# Editing a minibinder against a Candidatus Binatus endonuclease domain protein

Our starting design is a 63-residue helical minibinder that rests its first and fourth helices against an endonuclease domain-containing protein from Candidatus Binatus sp. All structures and binding effects described here come from computation, not measurement.

Target: MPSLTLSEQKNPELIRRAMELRQNMTPEERVIWNELRGNRLGAHFRRQQPLAPYIVDFYCHAAHLVVEIDGSPHRDQQGYDRVRDDYLMRRGIQVLRLSNESVRNDLASAIASIRAALRRKDPNP

Starting binder: MSEAEKLLYEIVKQYGMDYNKLVAAFKKGEKAARKYLASKISEGVDELYQTIKMILEIMEAEQ

The two are predicted to dock like this:
Amino acid sequence: MPSLTLSEQKNPELIRRAMELRQNMTPEERVIWNELRGNRLGAHFRRQQPLAPYIVDFYCHAAHLVVEIDGSPHRDQQGYDRVRDDYLMRRGIQVLRLSNESVRNDLASAIASIRAALRRKDPNP
Amino acid sequence: MSEAEKLLYEIVKQYGMDYNKLVAAFKKGEKAARKYLASKISEGVDELYQTIKMILEIMEAEQ
């Protein structure tokens, strides 16, 4: 378990922002959450999870896996995404990025990608 | 009042909780805290538990 998670979540403003995001999810985020919630893929995900200084769309702590939906209005440029992804990777967290289009138009493939990422983090299911 | 404490009071007000009962449940442990939250909301107990736990840890560190 990365030791930075708790100390980096000591920010009330980040906590407040995460709560707002959970109440105002995009349609694509809601679709993915409905597939992830309640351990439906055999792994526990949290949505709009603070991993300071960032808030990630979906996080599975056991698999050290972040799932992000690309094209969120809360994020903008490839450069920003690369810096954040590198930061998370240095802390042992893998990022799987899904496009809005894949979620809308091929949900089965998007979910298969998540399942594949979970299998790589759990070599002995 | 710290920003963390303000946020806790906002949560208590939003969900119709009792501040002292909430804090007492969290002091008893995770099971008691989750039971109290489940008595107030039907969905999102895990998320709210983790949120309040982080807030309380911030408040404790401020002392």
């Amino acid at each position: 378990m990365p030791s930075l998670t708790l100390s980096e979540q000591k920010n009330p403003e980040l906590i407040r922002r995460a709560m707002e995001l959970r109440q105002n999810m995009t349609p694509e985020e809601r679709v993915i959450w409905n597939e992830l919630r309640g351990n439906r893929l055999g792994a526990h995900f949290r949505r709009q999870q603070p991993l300071a200084p960032y808030i990630v769309d979906f996080y599975c702590h056991a698999a050290h896996l972040v799932v992000e939906i690309d094209g969120s209005p809360h994020r903008d440029q490839q450069g920003y995404d690369r810096v954040r992804d590198d930061y998370l990777m240095r802390r042992g967290i893998q990022v799987l990025r899904l496009s809005n289009e894949s979620v809308r138009n091929d949900l089965a493939s998007a979910i298969a990608s998540i399942r594949a990422a979970l299998r790589r983090k759990d070599p002995n299911p | 009042m710290s920003e963390a404490e303000k946020l806790l009071y906002e949560i208590v007000k939003q969900y119709g909780m009792d501040y002292n009962k909430l804090v007492a449940a969290f002091k008893k442990g995770e099971k008691a805290a989750r039971k109290y939250l489940a008595s107030k909301i039907s969905e999102g107990v895990d998320e709210l538990y983790q949120t309040i736990k982080m807030i309380l840890e911030i408040m404790e560190a401020e002392q």

The binder's L7, I11, T51, M54, I55 and I58 cover a mostly helical stretch of the target that includes P12, I15 and M19. Around this patch, binder acids meet target arginines: E10 pairs with R16, D46 with R46, and E47 with R47. The binder's T51 also hydrogen bonds to the target's R22.

Each design is made from the best one so far, called the parent, and is compared with it.

## Design 1: L7W, E10Q and M54T

For the binder carrying L7W, E10Q and M54T, predicted association is strongly disfavored relative to the parent. No reliable pose emerges. In the parent, L7 lies against the target's I15, R16 and M19, E10 forms a salt bridge with R16, and M54 touches Q9 and I15. Tryptophan may crowd the patch, and glutamine gives up a charge pair, but these effects cannot be separated.

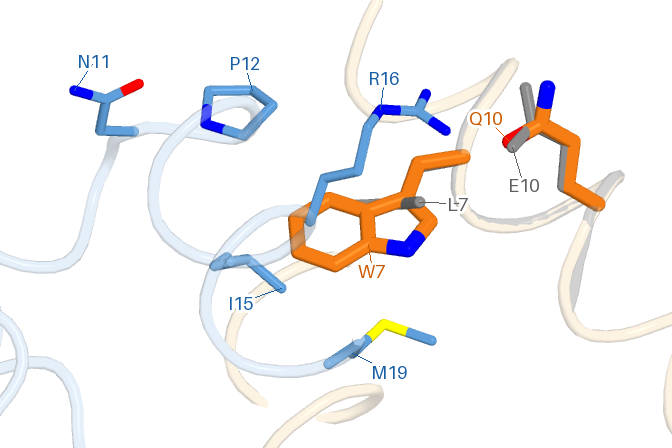
L7W and E10Q laid onto the parent's pose near the target's I15, R16 and M19, with old side chains gray, new ones orange and target residues blue. The close-ups each come from a single predicted structure, whose polar contacts are dashed; some don't hold up in repeat predictions, and the text doesn't count them.

## Design 2: M54T

With M54T applied alone, predicted binding is maintained, and the parent stays. The smaller threonine still reaches the target's I15 and trades Q9 for K10. This helix 4 position apparently does not need a long side chain, which shifts suspicion for the previous result toward L7W and E10Q.

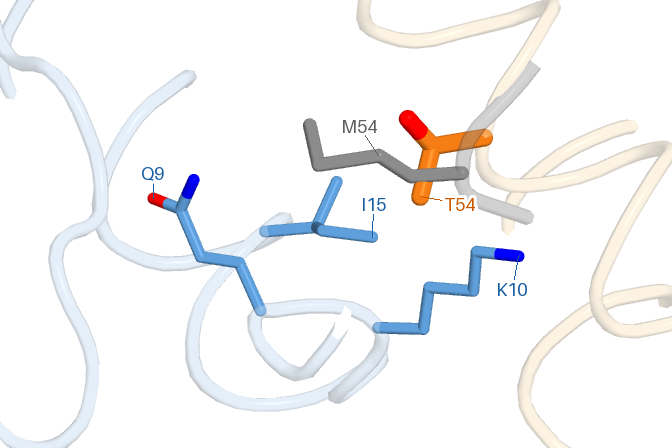
M54T beside the target's Q9, K10 and I15.

## Design 3: E3V, D46E and I58V

E3V, D46E and I58V on the binder send predicted binding far down. The model cannot place this variant with confidence. Before the edits, E3 rests on the target's P12, I58 on K10 and P12, and D46 bonds to H44 and R46. Two smaller side chains might leave P12 poorly covered, or the longer acid might miss its partners.

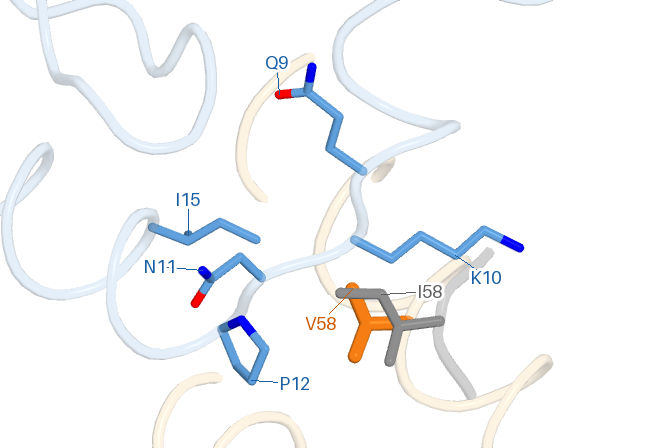
I58V near the target's K10, P12 and I15.

## Design 4: E3N and E47R

For binding to the target, E3N with E47R is predicted to be highly detrimental. There is no dependable pose to inspect. The parent's E3 touches the target's P12, and its E47 forms a salt bridge with the target's R47. Putting a positive charge opposite that arginine is a plausible cause, although E3N could contribute.

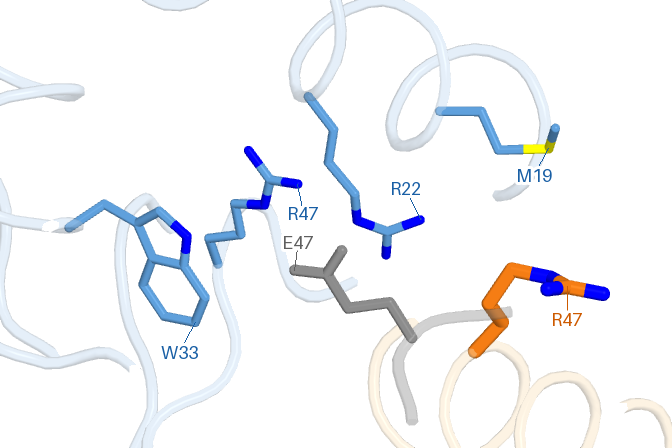
E47R laid onto the parent's pose near the target's R22, W33 and R47.

## Design 5: D46N, E47M and Q50L

Computed for D46N, E47M and Q50L: much weaker binding. The pose becomes uncertain. Together these edits remove the acids that pair with the target's R46 and R47, and replace the glutamine lying against R46 with leucine. The target's arginine-bearing loop probably prefers some negative charge across from it.

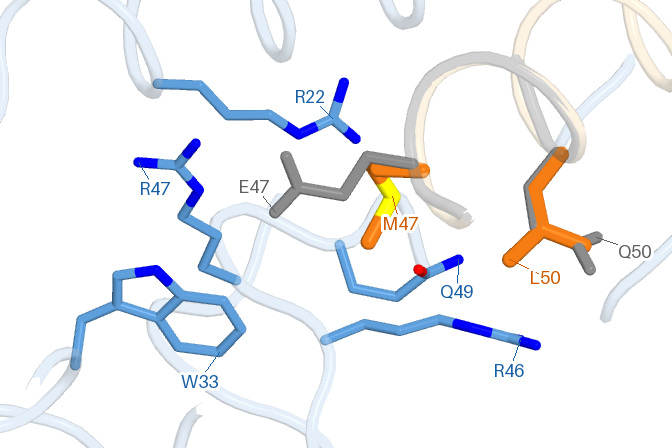
E47M and Q50L laid onto the parent's pose near the target's R22, R46 and R47.

## Design 6: D46W and Q50W

With D46W and Q50W, modelled association is heavily disfavored. No convincing arrangement of the two chains is found. Aromatic rings can stack on arginine, but tryptophan cannot replace D46's salt bridge to the target's R46, and it may also spoil the hydrogen bond to H44. Two large rings a helical turn apart may simply be too much bulk.

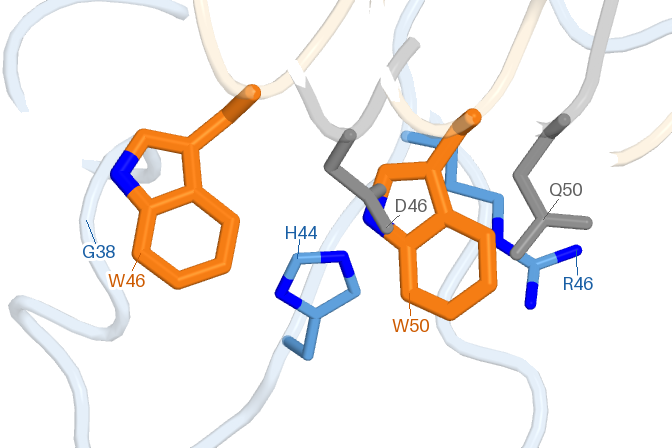
D46W and Q50W near the target's H44 and R46.

## Design 7: T51D

With T51D applied, predicted binding is enhanced, and this design becomes the parent. Threonine rested on the target's M19 and hydrogen bonded to R22. Aspartate instead touches I15 and forms a salt bridge with R22, so giving that arginine a charged partner is the likely source of the gain.

Nearby, the binder's E47 now leans on R22 and its D46 on R46. The binder's R34 also comes close to the target's R46, a potentially repulsive pairing.

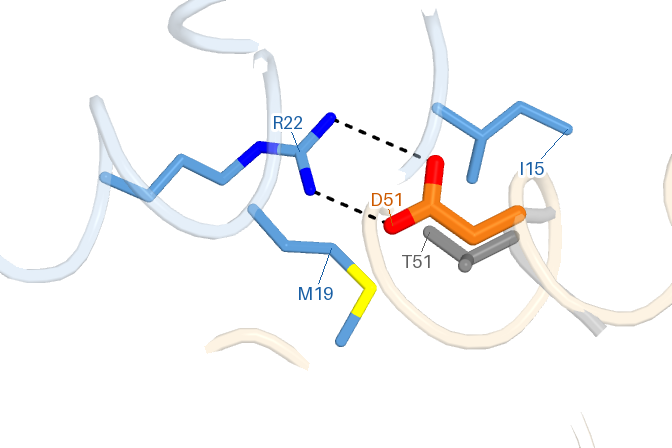
T51D beside the target's I15, M19 and R22.

## Design 8: E47D

E47D on the binder leaves predicted binding flat, so the parent is unchanged. The shorter acid keeps the salt bridge to the target's R47 and contact with R22, but loses R46 and a hydrogen bond to R47's backbone. The binder's D46 also loses its packing against H44 and R46 and its bridge to R46, while D51 gains contact with M19. The retained charge may matter more than these details.

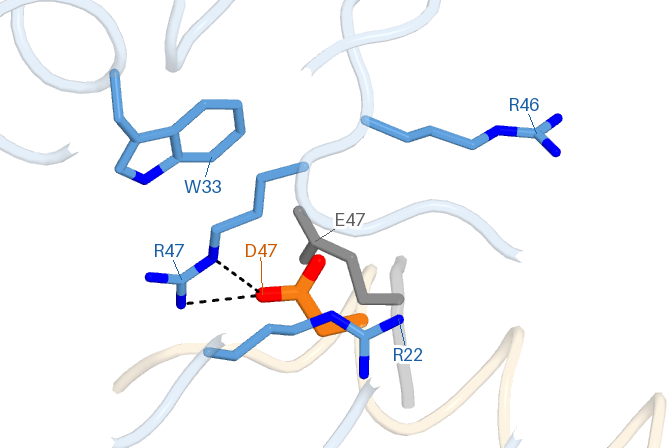
E47D near the target's R22, R46 and R47.

## Design 9: E57H

For binding to the target, E57H is predicted to be neutral and is not kept. E57, on helix 4, forms a salt bridge with the target's K10, whereas histidine only grazes that lysine. This particular charge pair seems to contribute little.

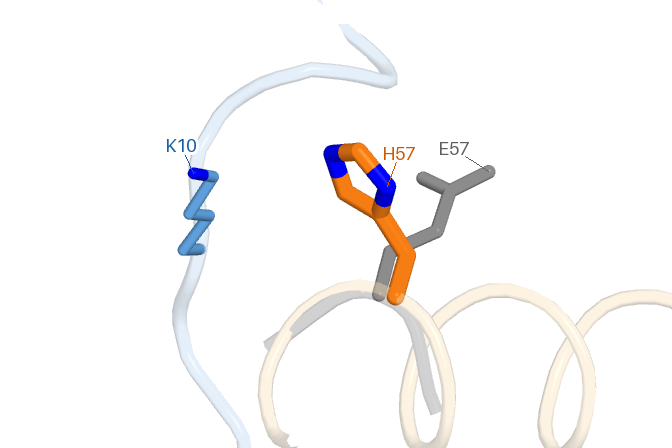
E57H beside the target's K10.

## Design 10: I55L

Computed for I55L: essentially unaltered binding. Leucine keeps isoleucine's contact with the target's I15 and adds P12. Either hydrophobic shape appears to suit the patch, and the parent retains I55.

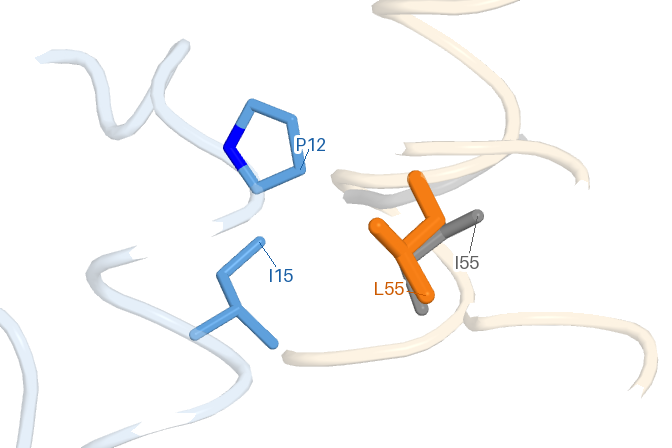
I55L beside the target's P12 and I15.

## Design 11: E3M, Y15Q and E57G

For the binder carrying E3M, Y15Q and E57G, predicted association is disfavored relative to the parent. Methionine keeps E3's contact with the target's P12 and adds E13. Y15Q loses a faint touch on Q23, and E57G loses the bridge to K10.

That bridge was dispensable with histidine, so its loss is a poor explanation. Glycine may destabilize helix 4, but no edit is isolated here.

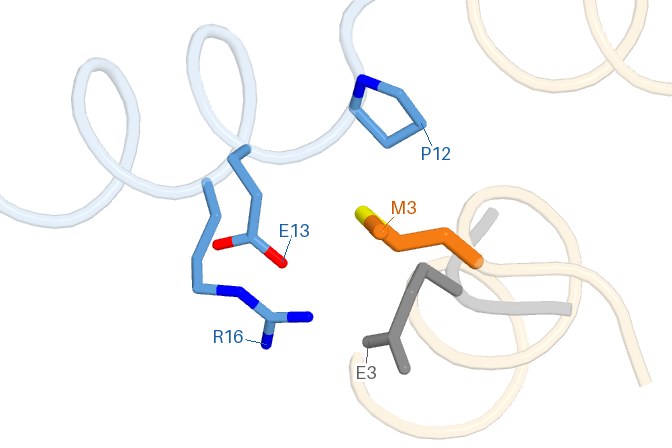
E3M near the target's P12, E13 and R16.

## Design 12: E47D and A61E

With E47D and A61E applied, binding is predicted to improve, and both edits enter the parent. A61, near the end of helix 4, had no stable target contact. Glutamate reaches the target's K10, lying against it and forming a salt bridge. D47 keeps the bridge to R47 and contact with R22, while letting go of R46.

E47D alone was neutral on the same parent, so the gain probably comes from A61E, by itself or in concert with the shorter acid.

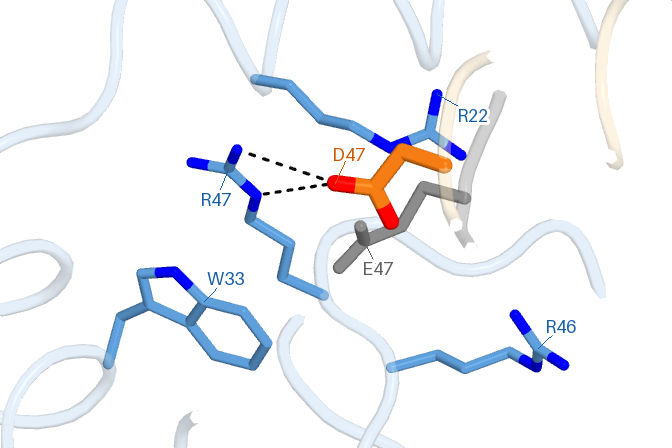
E47D near the target's R22, R46 and R47.

## Design 13: N20D

N20D on the binder leaves modelled binding level with the parent, and is set aside. Position 20 sits on helix 2, where neither side chain holds a contact with the target. The binder's M54 picks up the target's Q9, with no evident benefit.

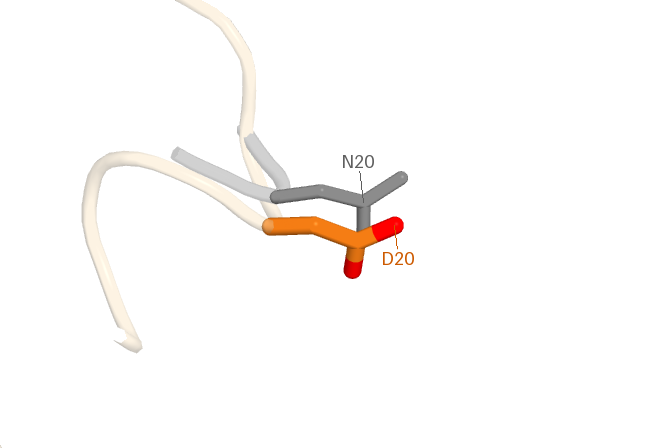
N20D, with no target residue close enough to be drawn.

## Design 14: E57Q

For predicted binding, E57Q is neutral, and the parent stands. Glutamine loses the bridge to the target's K10 and makes no lasting contact in its place. As with histidine, the charge at 57 appears optional, and this parent also has E61 to pair with the lysine.

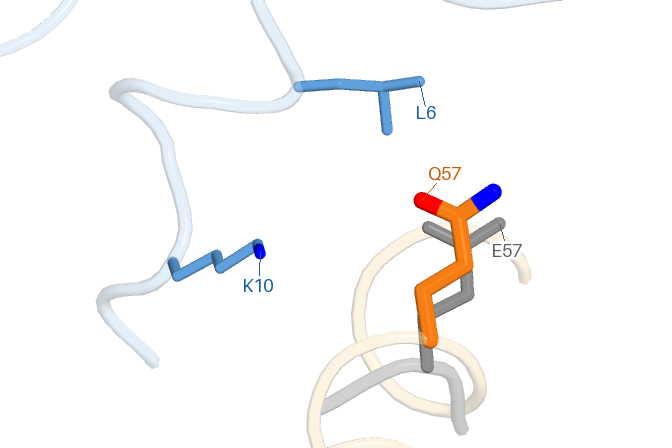
E57Q near the target's L6 and K10.

## Design 15: Q14L, D51W and M54Y

Computed for Q14L, D51W and M54Y: far weaker binding. The variant has no trustworthy pose. In the parent, Q14 only brushes the target's Q23, but D51 bridges to R22, and both D51 and M54 lie against I15. Losing that acid while adding two large rings over I15 could disrupt charge pairing and fit at once.

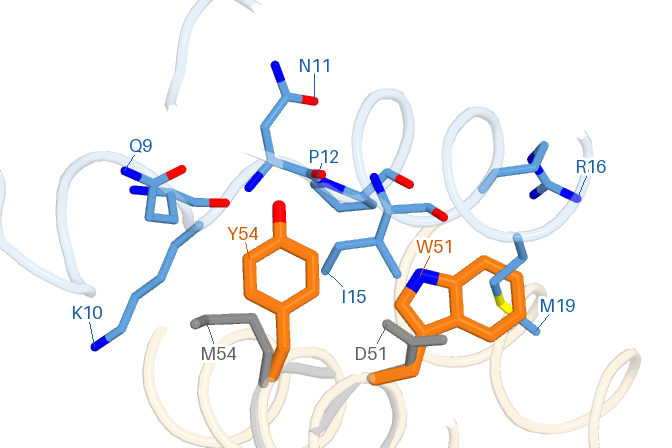
D51W and M54Y laid onto the parent's pose near the target's K10, I15 and M19.

## Design 16: A4E, L7M and D47E

For the binder carrying A4E, L7M and D47E, predicted association falls far below the parent's. Its placement is again uncertain. The parent's A4 sits just within reach of the target's P12, L7 rests on I15 and R16, and D47 pairs with R47. Glutamate at 47 served earlier parents well, so the helix 1 edits look more suspect, perhaps because they disturb the fit around P12 and I15.

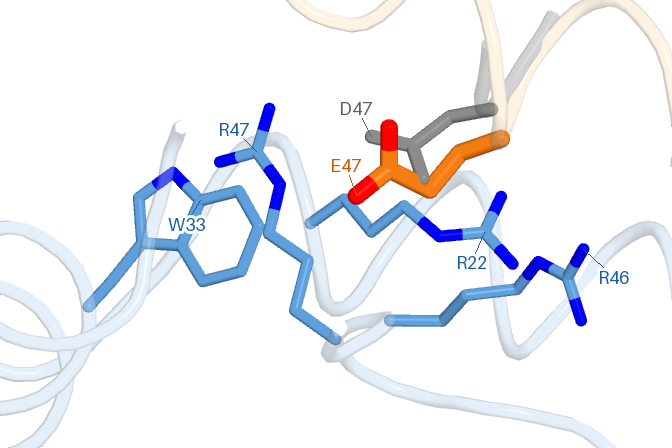
D47E near the target's R22, R46 and R47.

## Design 17: Q14K, Q50Y and M54T

With Q14K, Q50Y and M54T applied, predicted binding is enhanced, and all three are carried forward. The edited positions keep their target partners: K14 skims Q23, Y50 lies on R46, and T54 touches K10 and I15. Elsewhere, the binder's D47 gains a salt bridge to R22 and packs against R47, while D51 leaves M19.

Tyrosine may offer R46 a broader surface than glutamine does, and M54T was neutral in the starting design. Still, the credit belongs to the set.

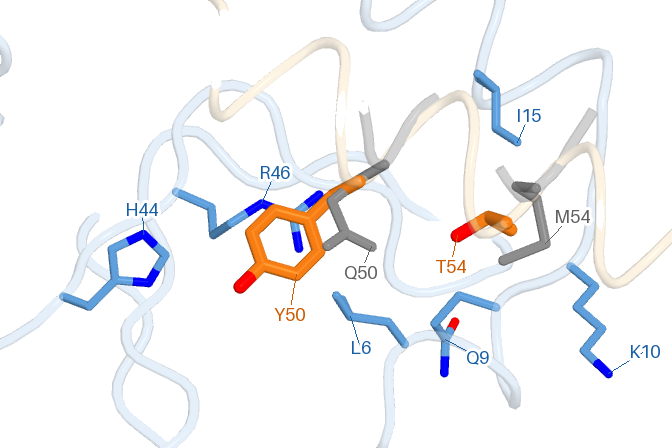
M54T and Q50Y near the target's K10, I15 and R46.

## Design 18: E10D, D47E and I58V

E10D, D47E and I58V on the binder bring predicted binding sharply down, so the parent is retained. D10 still bridges to the target's R16. E47 keeps its bridge to R47 but loses the one to R22, and V58 keeps K10 but no longer reaches P12. Either loss could matter, as could the shorter acid at 10. Both designs containing I58V fare very poorly, though it is never tested alone.

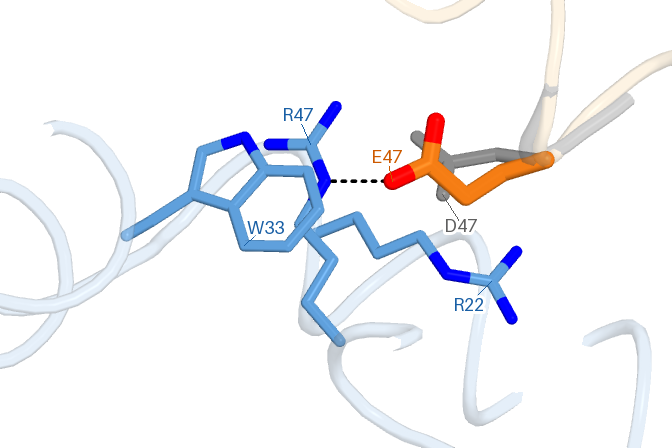
D47E near the target's R22, W33 and R47.

## What this target wants

The best design overall is design 17, which carries Q14K, E47D, Q50Y, T51D, M54T and A61E. Its interface is confidently modelled, and its predicted binding is far better than the starting design's.

Final binder: MSEAEKLLYEIVKKYGMDYNKLVAAFKKGEKAARKYLASKISEGVDDLYYDIKTILEIMEEEQ

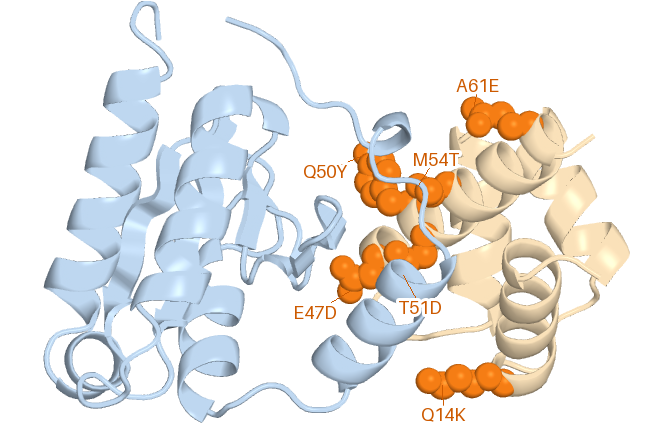
The final complex, with the target pale blue, the binder pale orange and side chains that differ from the start shown as orange spheres.

The predictions favor a compact hydrophobic center. The binder's L7, I11, I55 and I58 cover the target's P12, I15 and M19. Leucine serves as well as isoleucine at 55, and threonine as well as methionine at 54.

Around that center, they favor acids facing the target's basic residues. The clearest case is the binder's D51 against R22, supported by D47 against R22 and R47, E61 against K10, and E10 against R16. At the target's H44 and R46, the best design offers a hydrogen bond from D46 and a tyrosine at 50, respectively. The binder's charge at 57 is optional, and N20D, away from the interface, makes no appreciable difference.

The changes to avoid are less certain, because each comes bundled with others. The predictions disfavor designs that put tryptophan at binder position 7, 46, 50 or 51, remove or reverse the negative charge at 46 and 47, shorten I58, or place glycine in helix 4.